Binder variants against a thioesterase domain-containing protein

The target was a thioesterase domain-containing protein from Candidatus Yanofskybacteria.

Target sequence: MNERIDQLRQRFDTEPLVIFMDIKLEKIGKGYAVLTALIRPEFLIAGKRIVQGGVIDVIADFAGVYAAMSTIPVSEEEFHTPAQTLTTHFLRPISGDEHLIRAVALVSDETRGHVIVNVDTYTAAEFAPHVNSNKKASTRICFSKPRKR

Starting minibinder sequence: SKNLTPAEATRRKQYAFILAVEIAGSDEAFDEADQFIEDNGLKGMADVPVDTLQAILDKYGIDVDLN

The two are predicted to dock like this:
């Protein structure tokens, strides 16, 4: 898996939207990924001090697709299609006074035709004993696997 | 309050592991989990038993209780 992981780390640094938003790949391993982004004025809803839901979705999408791709053996083709579905439950607003968005992606299921990734979004730099109390959003992503001929 | 399915409960603890290790900055704890995945032919992190994750946290001094 290290060869696939090394390829993915190098690829992440070339993603134009990742570069534009300054998203960091903190860790990627088999079936999981951790991404962060510093909260910037451009992420906020106009006239409010709350992070746009779309920003959360972009970060979750990158976390999910990289977690999913990390499960593909180097002998197999990567996913080339975008997510088939992405569903986010926005549980608590992310204040513009917070510093960091952290997305944690975990591949939760795989079938012949699909990969399911769950991504939880946090903001606290400190770990709380009850992780779910700091969870701001929960995203479920379904990726279609390419058909083989 | 609703009860979590066993899979949902396990997933929450796996998220807690990943987040705790990331915040602690322990590359060694992540590497040990990754090695366990490889050594046991697991598909990925979602298949690692919670007891194993707890043992890794304890070994590297990350004071988080997953249960």
């Amino acid at each position: 898996m290290n060869e696939r992981i090394d390829q993915l780390r190098q690829r992440f640094d070339t993603e134009p939207l990742v570069i534009f938003m300054d998203i960091k790949l903190e860790k990627i391993g088999k079936g999981y990924a951790v991404l962060t982004a510093l909260i910037r004025p451009e992420f906020l809803i106009a006239g409010k001090r709350i992070v746009q839901g779309g920003v959360i979705d972009v970060i979750a999408d990158f976390a999910g697709v990289y977690a999913a791709m990390s499960t593909i053996p180097v002998s197999e083709e990567e996913f080339h299609t975008p997510a088939q579905t992405l569903t986010t439950h926005f549980l608590r607003p992310i204040s513009g006074d917070e510093h960091l968005i952290r997305a944690v992606a975990l591949v939760s299921d795989e079938t012949r035709g699909h990969v399911i990734v769950n991504v939880d979004t946090y903001t606290a730099a400190e770990f709380a004993p009850h992780v779910n109390s700091n969870k701001k959003a929960s995203t479920r992503i379904c990726f279609s696997k390419p058909r083989k001929r | 309050s609703k009860n979590l399915t066993p899979a949902e409960a396990t997933r929450r603890k796996q998220y807690a592991f990943i987040l705790a290790v990331e915040i602690a900055g322990s590359d060694e704890a992540f590497d040990e989990a990754d090695q366990f995945i490889e050594d046991n032919g697991l598909k990925g992190m979602a298949d690692v038993p919670v007891d194993t994750l707890q043992a890794i946290l304890d070994k590297y001094g990350i004071d988080v209780d997953l249960n």

All structures and outcomes here were computational predictions of the binding interface, not measurements.

1. The first variant carried E22N/V64M. Binder Glu22, in helix 1, lay against target Val34, Arg102 and the like-charged Glu26, while loop residue Val64 touched target Phe127. With these changes, predicted affinity held steady, and the starting design remained the current lead. Asn22 hydrogen-bonded to Arg102 and Met64 met target Pro129, an apparently even exchange of contacts.

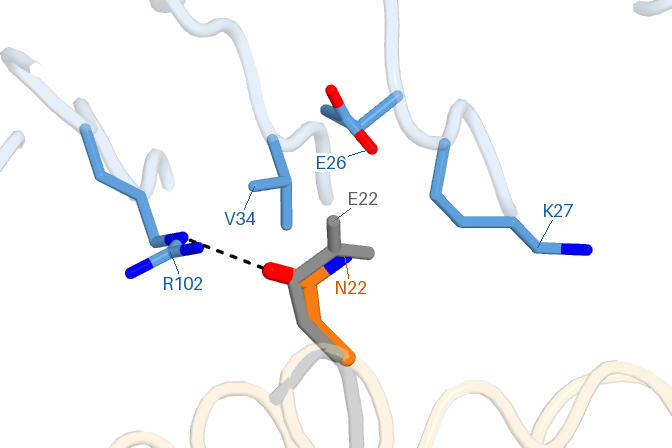
E22N near target Glu26, Lys27, Val34 and Arg102, with the old side chain gray, the new one orange and target residues blue. The close-ups each come from a single predicted structure, whose polar contacts are dashed; the discussion ignores those that don't recur across predictions.

2. I23V/F30K altered both helices. Binder Ile23 rested on target Ala125 and Phe127, and Phe30, in helix 2, on target Lys27 and Tyr32. Adding these changes made modelled binding much weaker. Val23 only grazed Phe127, and Lys30 left Tyr32. Binder Asp31 and Asp34 lost their salt bridges to Lys27, although Asp27 gained one. Reduced nonpolar contact and disturbed charge pairing were both plausible causes.

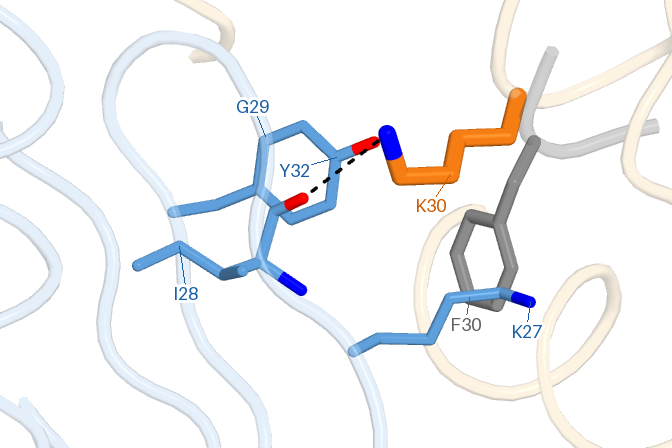
F30K beside target Lys27, Ile28, Gly29 and Tyr32.

3. I18L/L19F changed neighbors in helix 1. Binder Ile18 contacted target Tyr32 and Val104, and Leu19 contacted target Arg102, Tyr122 and Phe127. Predicted binding went down sharply. The variant could not be placed reliably on the target, leaving no contacts to interpret. Both replacements were hydrophobic, so shape may have mattered more than polarity.

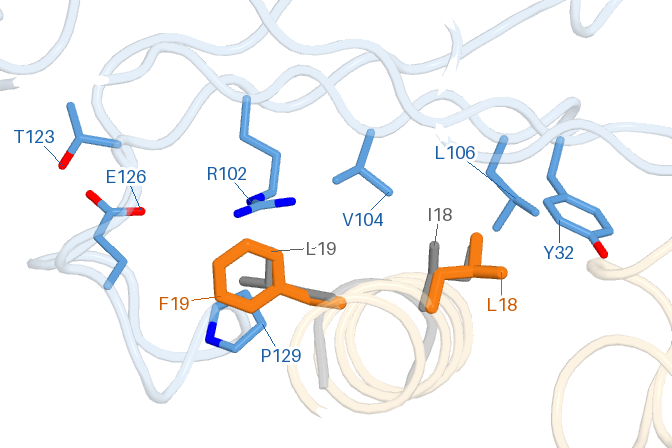
I18L/L19F with target residues including Tyr32, Arg102, Val104 and Leu106.

4. In R11Q/I23D, binder Arg11 had lain against target Leu106 and Asn118, and Ile23 against target Ala125 and Phe127. Relative to the current lead, the pair kept computed affinity at baseline and was not retained. Gln11 hydrogen-bonded to Asn118 and the target Ser108 backbone, and Asp23 met target His130. These gains may have offset the separation of binder Arg12 from target Asn132 and of binder Leu19 from Phe127.

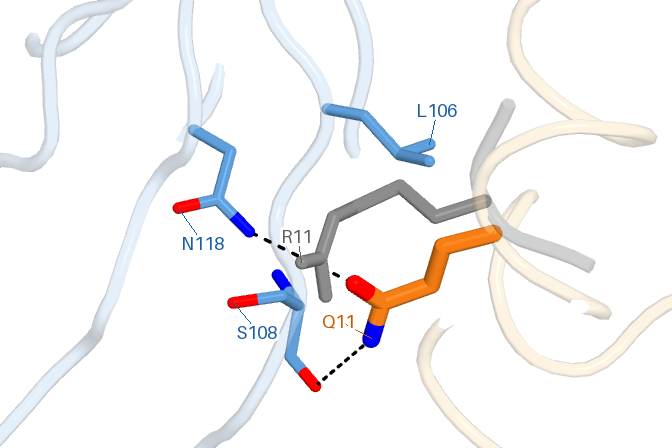
R11Q near target Leu106, Ser108 and Asn118.

5. R12L/I37Y replaced binder Arg12, which hydrogen-bonded to target Asn132 near the like-charged Lys135, and Ile37, which touched target Lys30 from helix 2. As a result, predicted affinity decreased. Leu12 made no lasting contact, and binder Arg11 left target Leu106. Tyr37 added a hydrogen bond to the Lys30 backbone, seemingly too little to compensate.

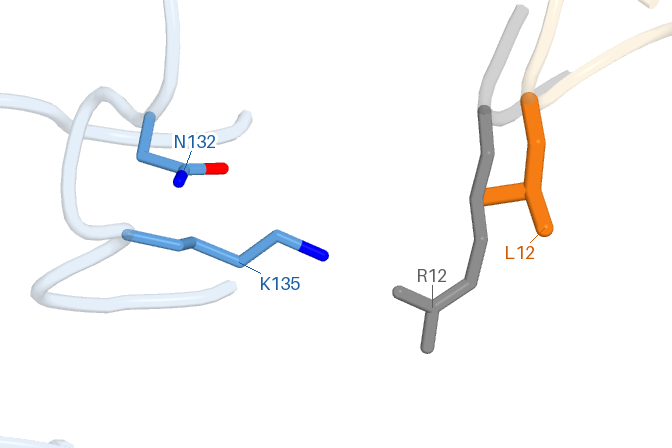
R12L near target Asn132 and Lys135.

6. F30Y/D34E enlarged residues of helix 2. Binder Phe30 lay on target Lys27 and Tyr32, while Asp34 formed a salt bridge with Lys27 and a hydrogen bond with Tyr32. The predicted result was a large loss of binding. Tyr30 kept the same partners. Glu34 still bonded to Tyr32 and reached the target Lys30 backbone, but neither it nor binder Asp31 paired with Lys27. Preserving charge apparently did not preserve the geometry needed to use it.

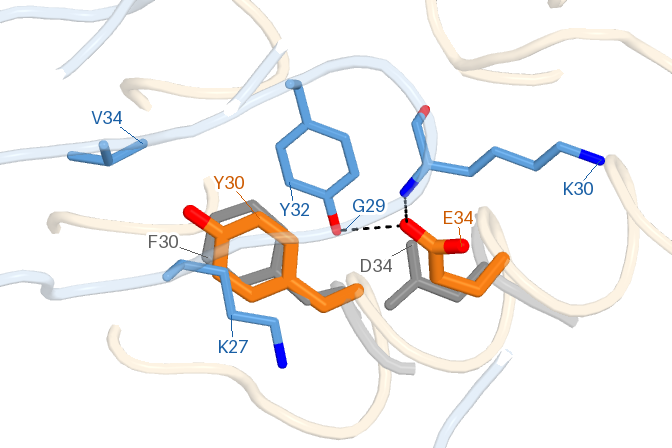
F30Y/D34E with target Lys27, Gly29, Lys30, Tyr32 and Val34.

7. D34V/K43E replaced binder Asp34, the partner of target Lys27 and Tyr32, and loop residue Lys43, which only brushed target Lys30, Thr71 and Glu110. When the binder carried both, its expected affinity fell steeply. No dependable binding arrangement emerged. Valine can form neither a salt bridge nor a side-chain hydrogen bond, a likely cost, although the charge reversal at 43 could have contributed.

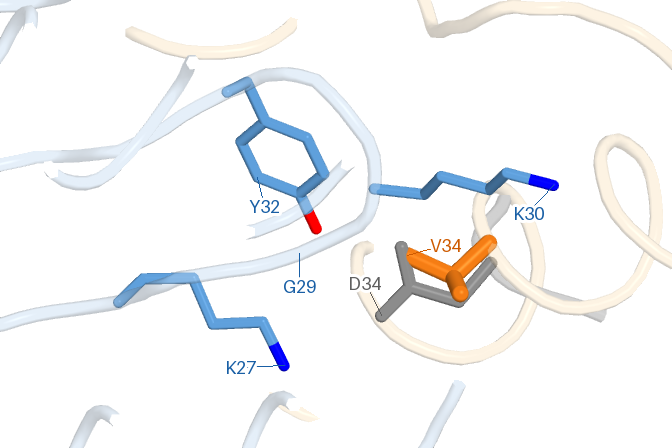
D34V, overlaid on the earlier design's pose, with target Lys27, Gly29, Lys30 and Tyr32.

8. In I18A/M45R, binder Ile18 had touched target Tyr32 and Val104. Loop residue Met45 had rested on target Tyr32 and Leu106, its backbone hydrogen-bonded to that of target Lys30. The changes made predicted binding far weaker. The position of the binder was again uncertain. Shrinking one hydrophobic residue and charging another plausibly spoiled the packing around Tyr32.

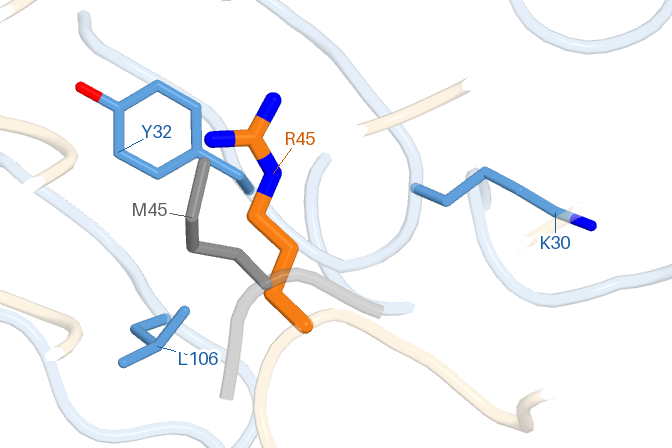
M45R near target Lys30, Tyr32 and Leu106.

9. A7E/E22A lay within helix 1. Binder Ala7 had no regular target partner, whereas Glu22 touched target Val34, Arg102 and the acidic Glu26. Modelled binding went up, and this variant became the current lead. Glu7 made no lasting contact, and Ala22 only skimmed its neighbors. Relief of repulsion from Glu26 may have helped, but E22N/V64M had removed the same charge without benefit, so small size or the change at 7 may also have mattered.

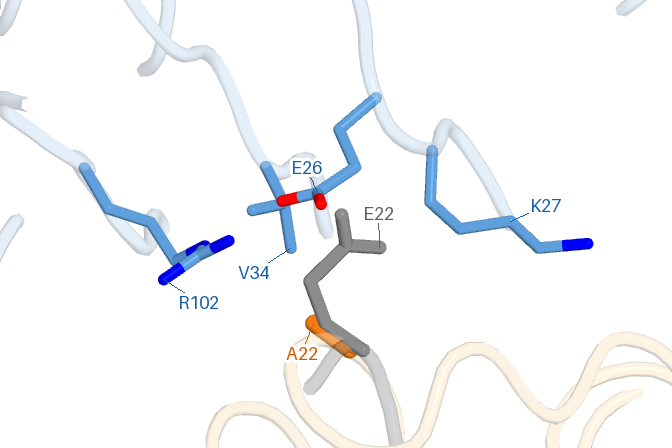
E22A near target Glu26, Lys27, Val34 and Arg102.

10. A20N/D34Y changed binder Ala20, which touched target Phe127 from helix 1, and Asp34, which bonded to target Lys27 and Tyr32. Against the new lead, the pair greatly lowered predicted affinity. Tyr34 lost those bonds and lay on target Asn2 and Lys30 instead. Asn20 scarcely reached Phe127, and binder Leu19 and Val64 lost it. Either disruption could have been responsible.

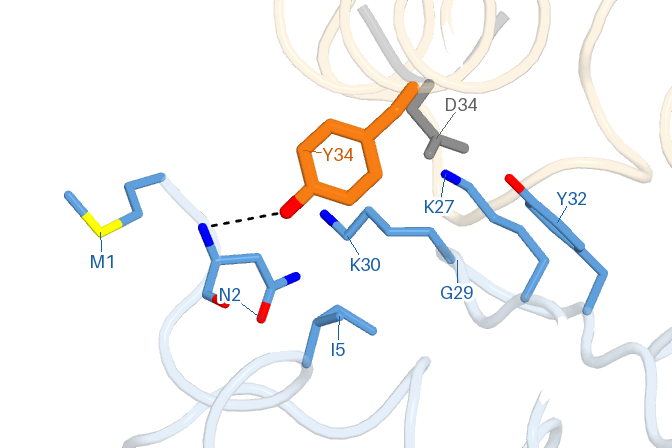
D34Y with target residues including Asn2, Lys27, Lys30 and Tyr32.

11. In I23R/F30L, binder Ile23 had contacted target Ala125, Glu126 and Phe127, and Phe30 target Lys27 and Tyr32. Computed affinity decreased greatly as a result. Arg23 sat near the like-charged target Arg102. Leu30 kept its partners, yet binder Asp31 and Asp34 lost their salt bridges to Lys27, which paired with binder Asp27 instead. Repulsion and loss of the aromatic ring were both possible causes.

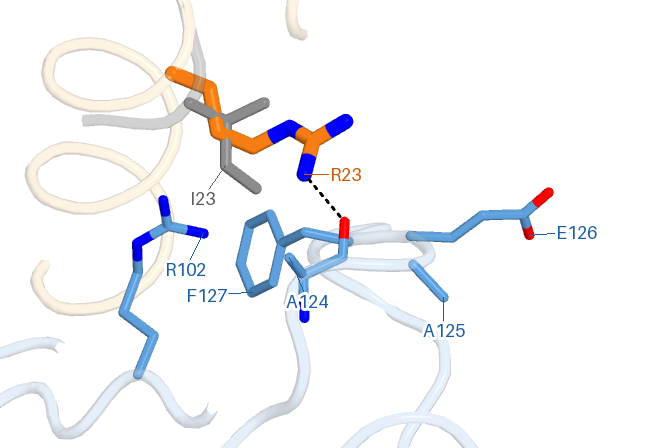
I23R near target Arg102 and the stretch from Ala124 to Phe127.

12. D34G/K43Q replaced binder Asp34, bonded to target Lys27 and Tyr32, and Lys43, in faint contact with target Lys30, Thr71 and Glu110. The prediction was a large loss of binding. Gly34 had no steady partner, and new links from Gln43 to Glu110 and from binder Asp27 to Lys27 seemingly could not compensate. Glycine also tends to destabilize helices.

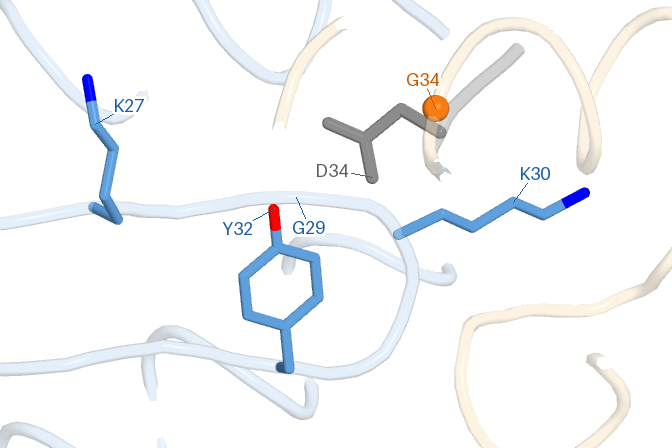
D34G near target Lys27, Gly29, Lys30 and Tyr32.

13. Y15M/I23E altered helix 1. Binder Tyr15 lay across target Val104, Leu106, Asn118 and Asp120 and hydrogen-bonded to the Asn118 backbone, while Ile23 touched target Ala125, Glu126 and Phe127. With both changes, predicted affinity rose greatly, making this variant the current lead. Met15 gave up the hydrogen bond but also reached target Val119, and Glu23 met target His130 and Asn132. Binder Leu19 shifted from Phe127 to Val104, and Arg11 bonded to the target Ser108 backbone. Flexible methionine may have let the helix settle better onto the target's strands.

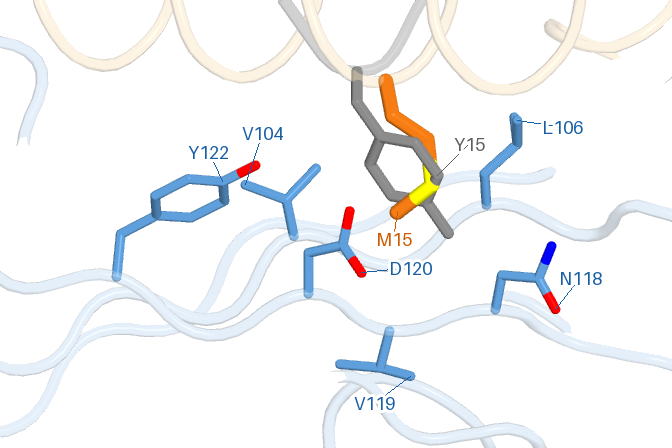
Y15M with target Val104, Leu106, Asn118, Val119, Asp120 and Tyr122.

14. A24V/L42K changed binder Ala24, which grazed target His130, and loop residue Leu42, which made a backbone hydrogen bond with target Lys30. Adding the pair made modelled binding weaker. Neither new residue held a contact. Binder Met15 lost target Asn118 and Val119, and Asp34 lost its salt bridge, suggesting that changes at the rim had shifted the central interface.

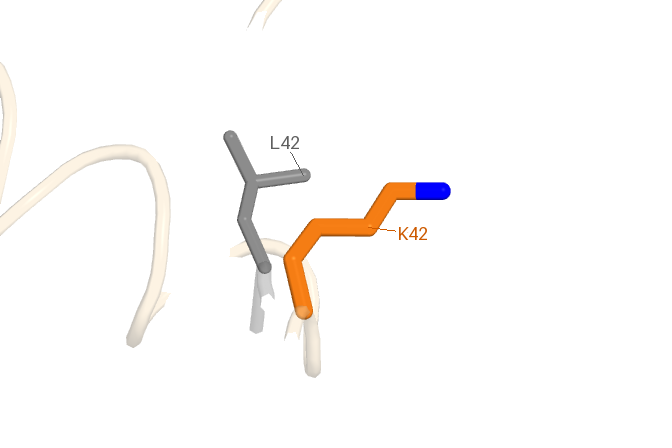
L42K, with no target residue close enough to be drawn.

15. E7A/E23I restored starting residues. Binder Glu7 had no steady partner, and Glu23 touched target His130 and Asn132. Predicted binding stayed about level, so the current lead kept both glutamates. Ala7 remained out of contact, and Ile23 only brushed target Arg102. The glutamates thus appeared dispensable together, pointing to E22A and Y15M as the likelier sources of the earlier gains.

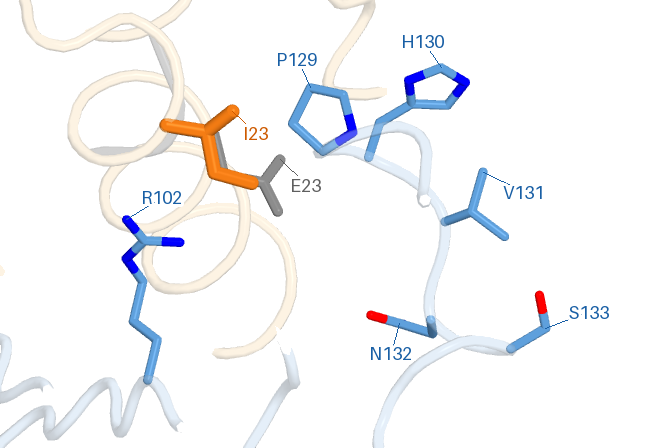
E23I near target Arg102, His130, Val131 and Asn132.

16. In L19F/D34S, binder Leu19 had rested on target Val104 and Tyr122, and Asp34 had bonded to target Lys27 and Tyr32. Compared with the current lead, the pair sharply lowered expected affinity. Phe19 kept its partners and added target Asn132, whereas Ser34 only grazed Tyr32. The lost bonds offered the simpler explanation, although the earlier variant containing L19F had also fared badly.

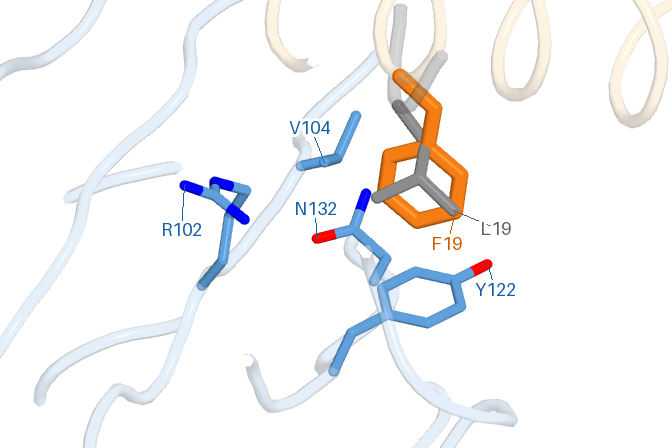
L19F with target Arg102, Val104, Tyr122 and Asn132.

17. M15F/D34E replaced binder Met15, which spanned target Val104, Leu106, Asn118, Val119 and Asp120, and Asp34, the partner of target Lys27 and Tyr32. As a result, predicted affinity decreased greatly. Phe15 missed Val119, as tyrosine had, and Glu34 again bonded to Tyr32 without pairing with Lys27. Binder Arg11 also lost its bond to target Ser108. Either the rigid ring or the longer acid could have impaired the fit.

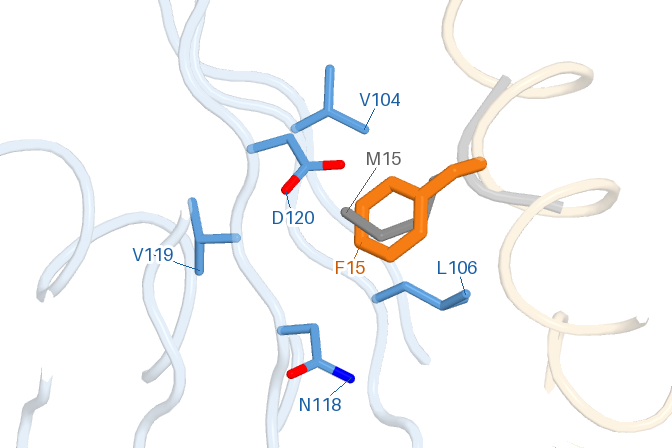
M15F with target Val104, Leu106, Asn118, Val119 and Asp120.

The best design was variant 13, carrying A7E/Y15M/E22A/I23E. It had a confidently modelled interface and was predicted to bind far better than the starting design.

Final sequence: SKNLTPEEATRRKQMAFILAVAEAGSDEAFDEADQFIEDNGLKGMADVPVDTLQAILDKYGIDVDLN

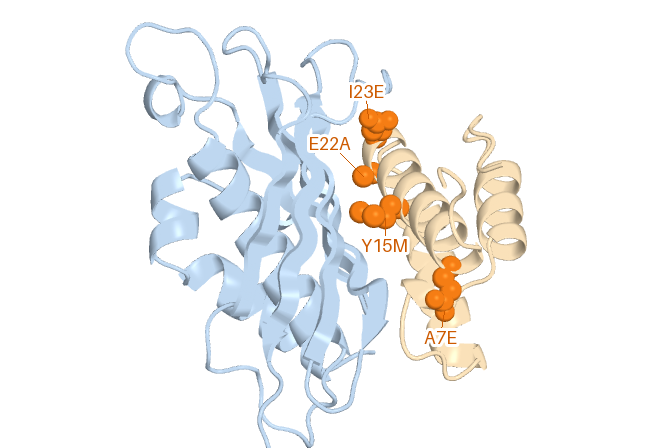
The final complex, with the target pale blue, the binder pale orange and side chains that differ from the start as orange spheres.

The predictions favored hydrophobic side chains over the target's strands: flexible methionine rather than an aromatic ring at binder position 15, against target Val104 and Leu106, with binder Ile18, Leu19 and Met45 covering the surface from target Tyr32 to Tyr122. They also favored small, uncharged alanine at binder position 22, near target Glu26.

Around target Lys27 and Tyr32, the models preferred binder Phe30, Asp31 and Asp34. Every variant replacing Phe30 or Asp34 was predicted to bind far worse, even with tyrosine or glutamate as the respective near match, although each carried a second change. The binder loop at Leu42 and Met45 supplied backbone hydrogen bonds to target Lys30, and variants placing a positive charge at either position fared poorly. Binder position 23 accepted isoleucine or an acid, but the predictions gave reason to avoid arginine there, close to target Arg102.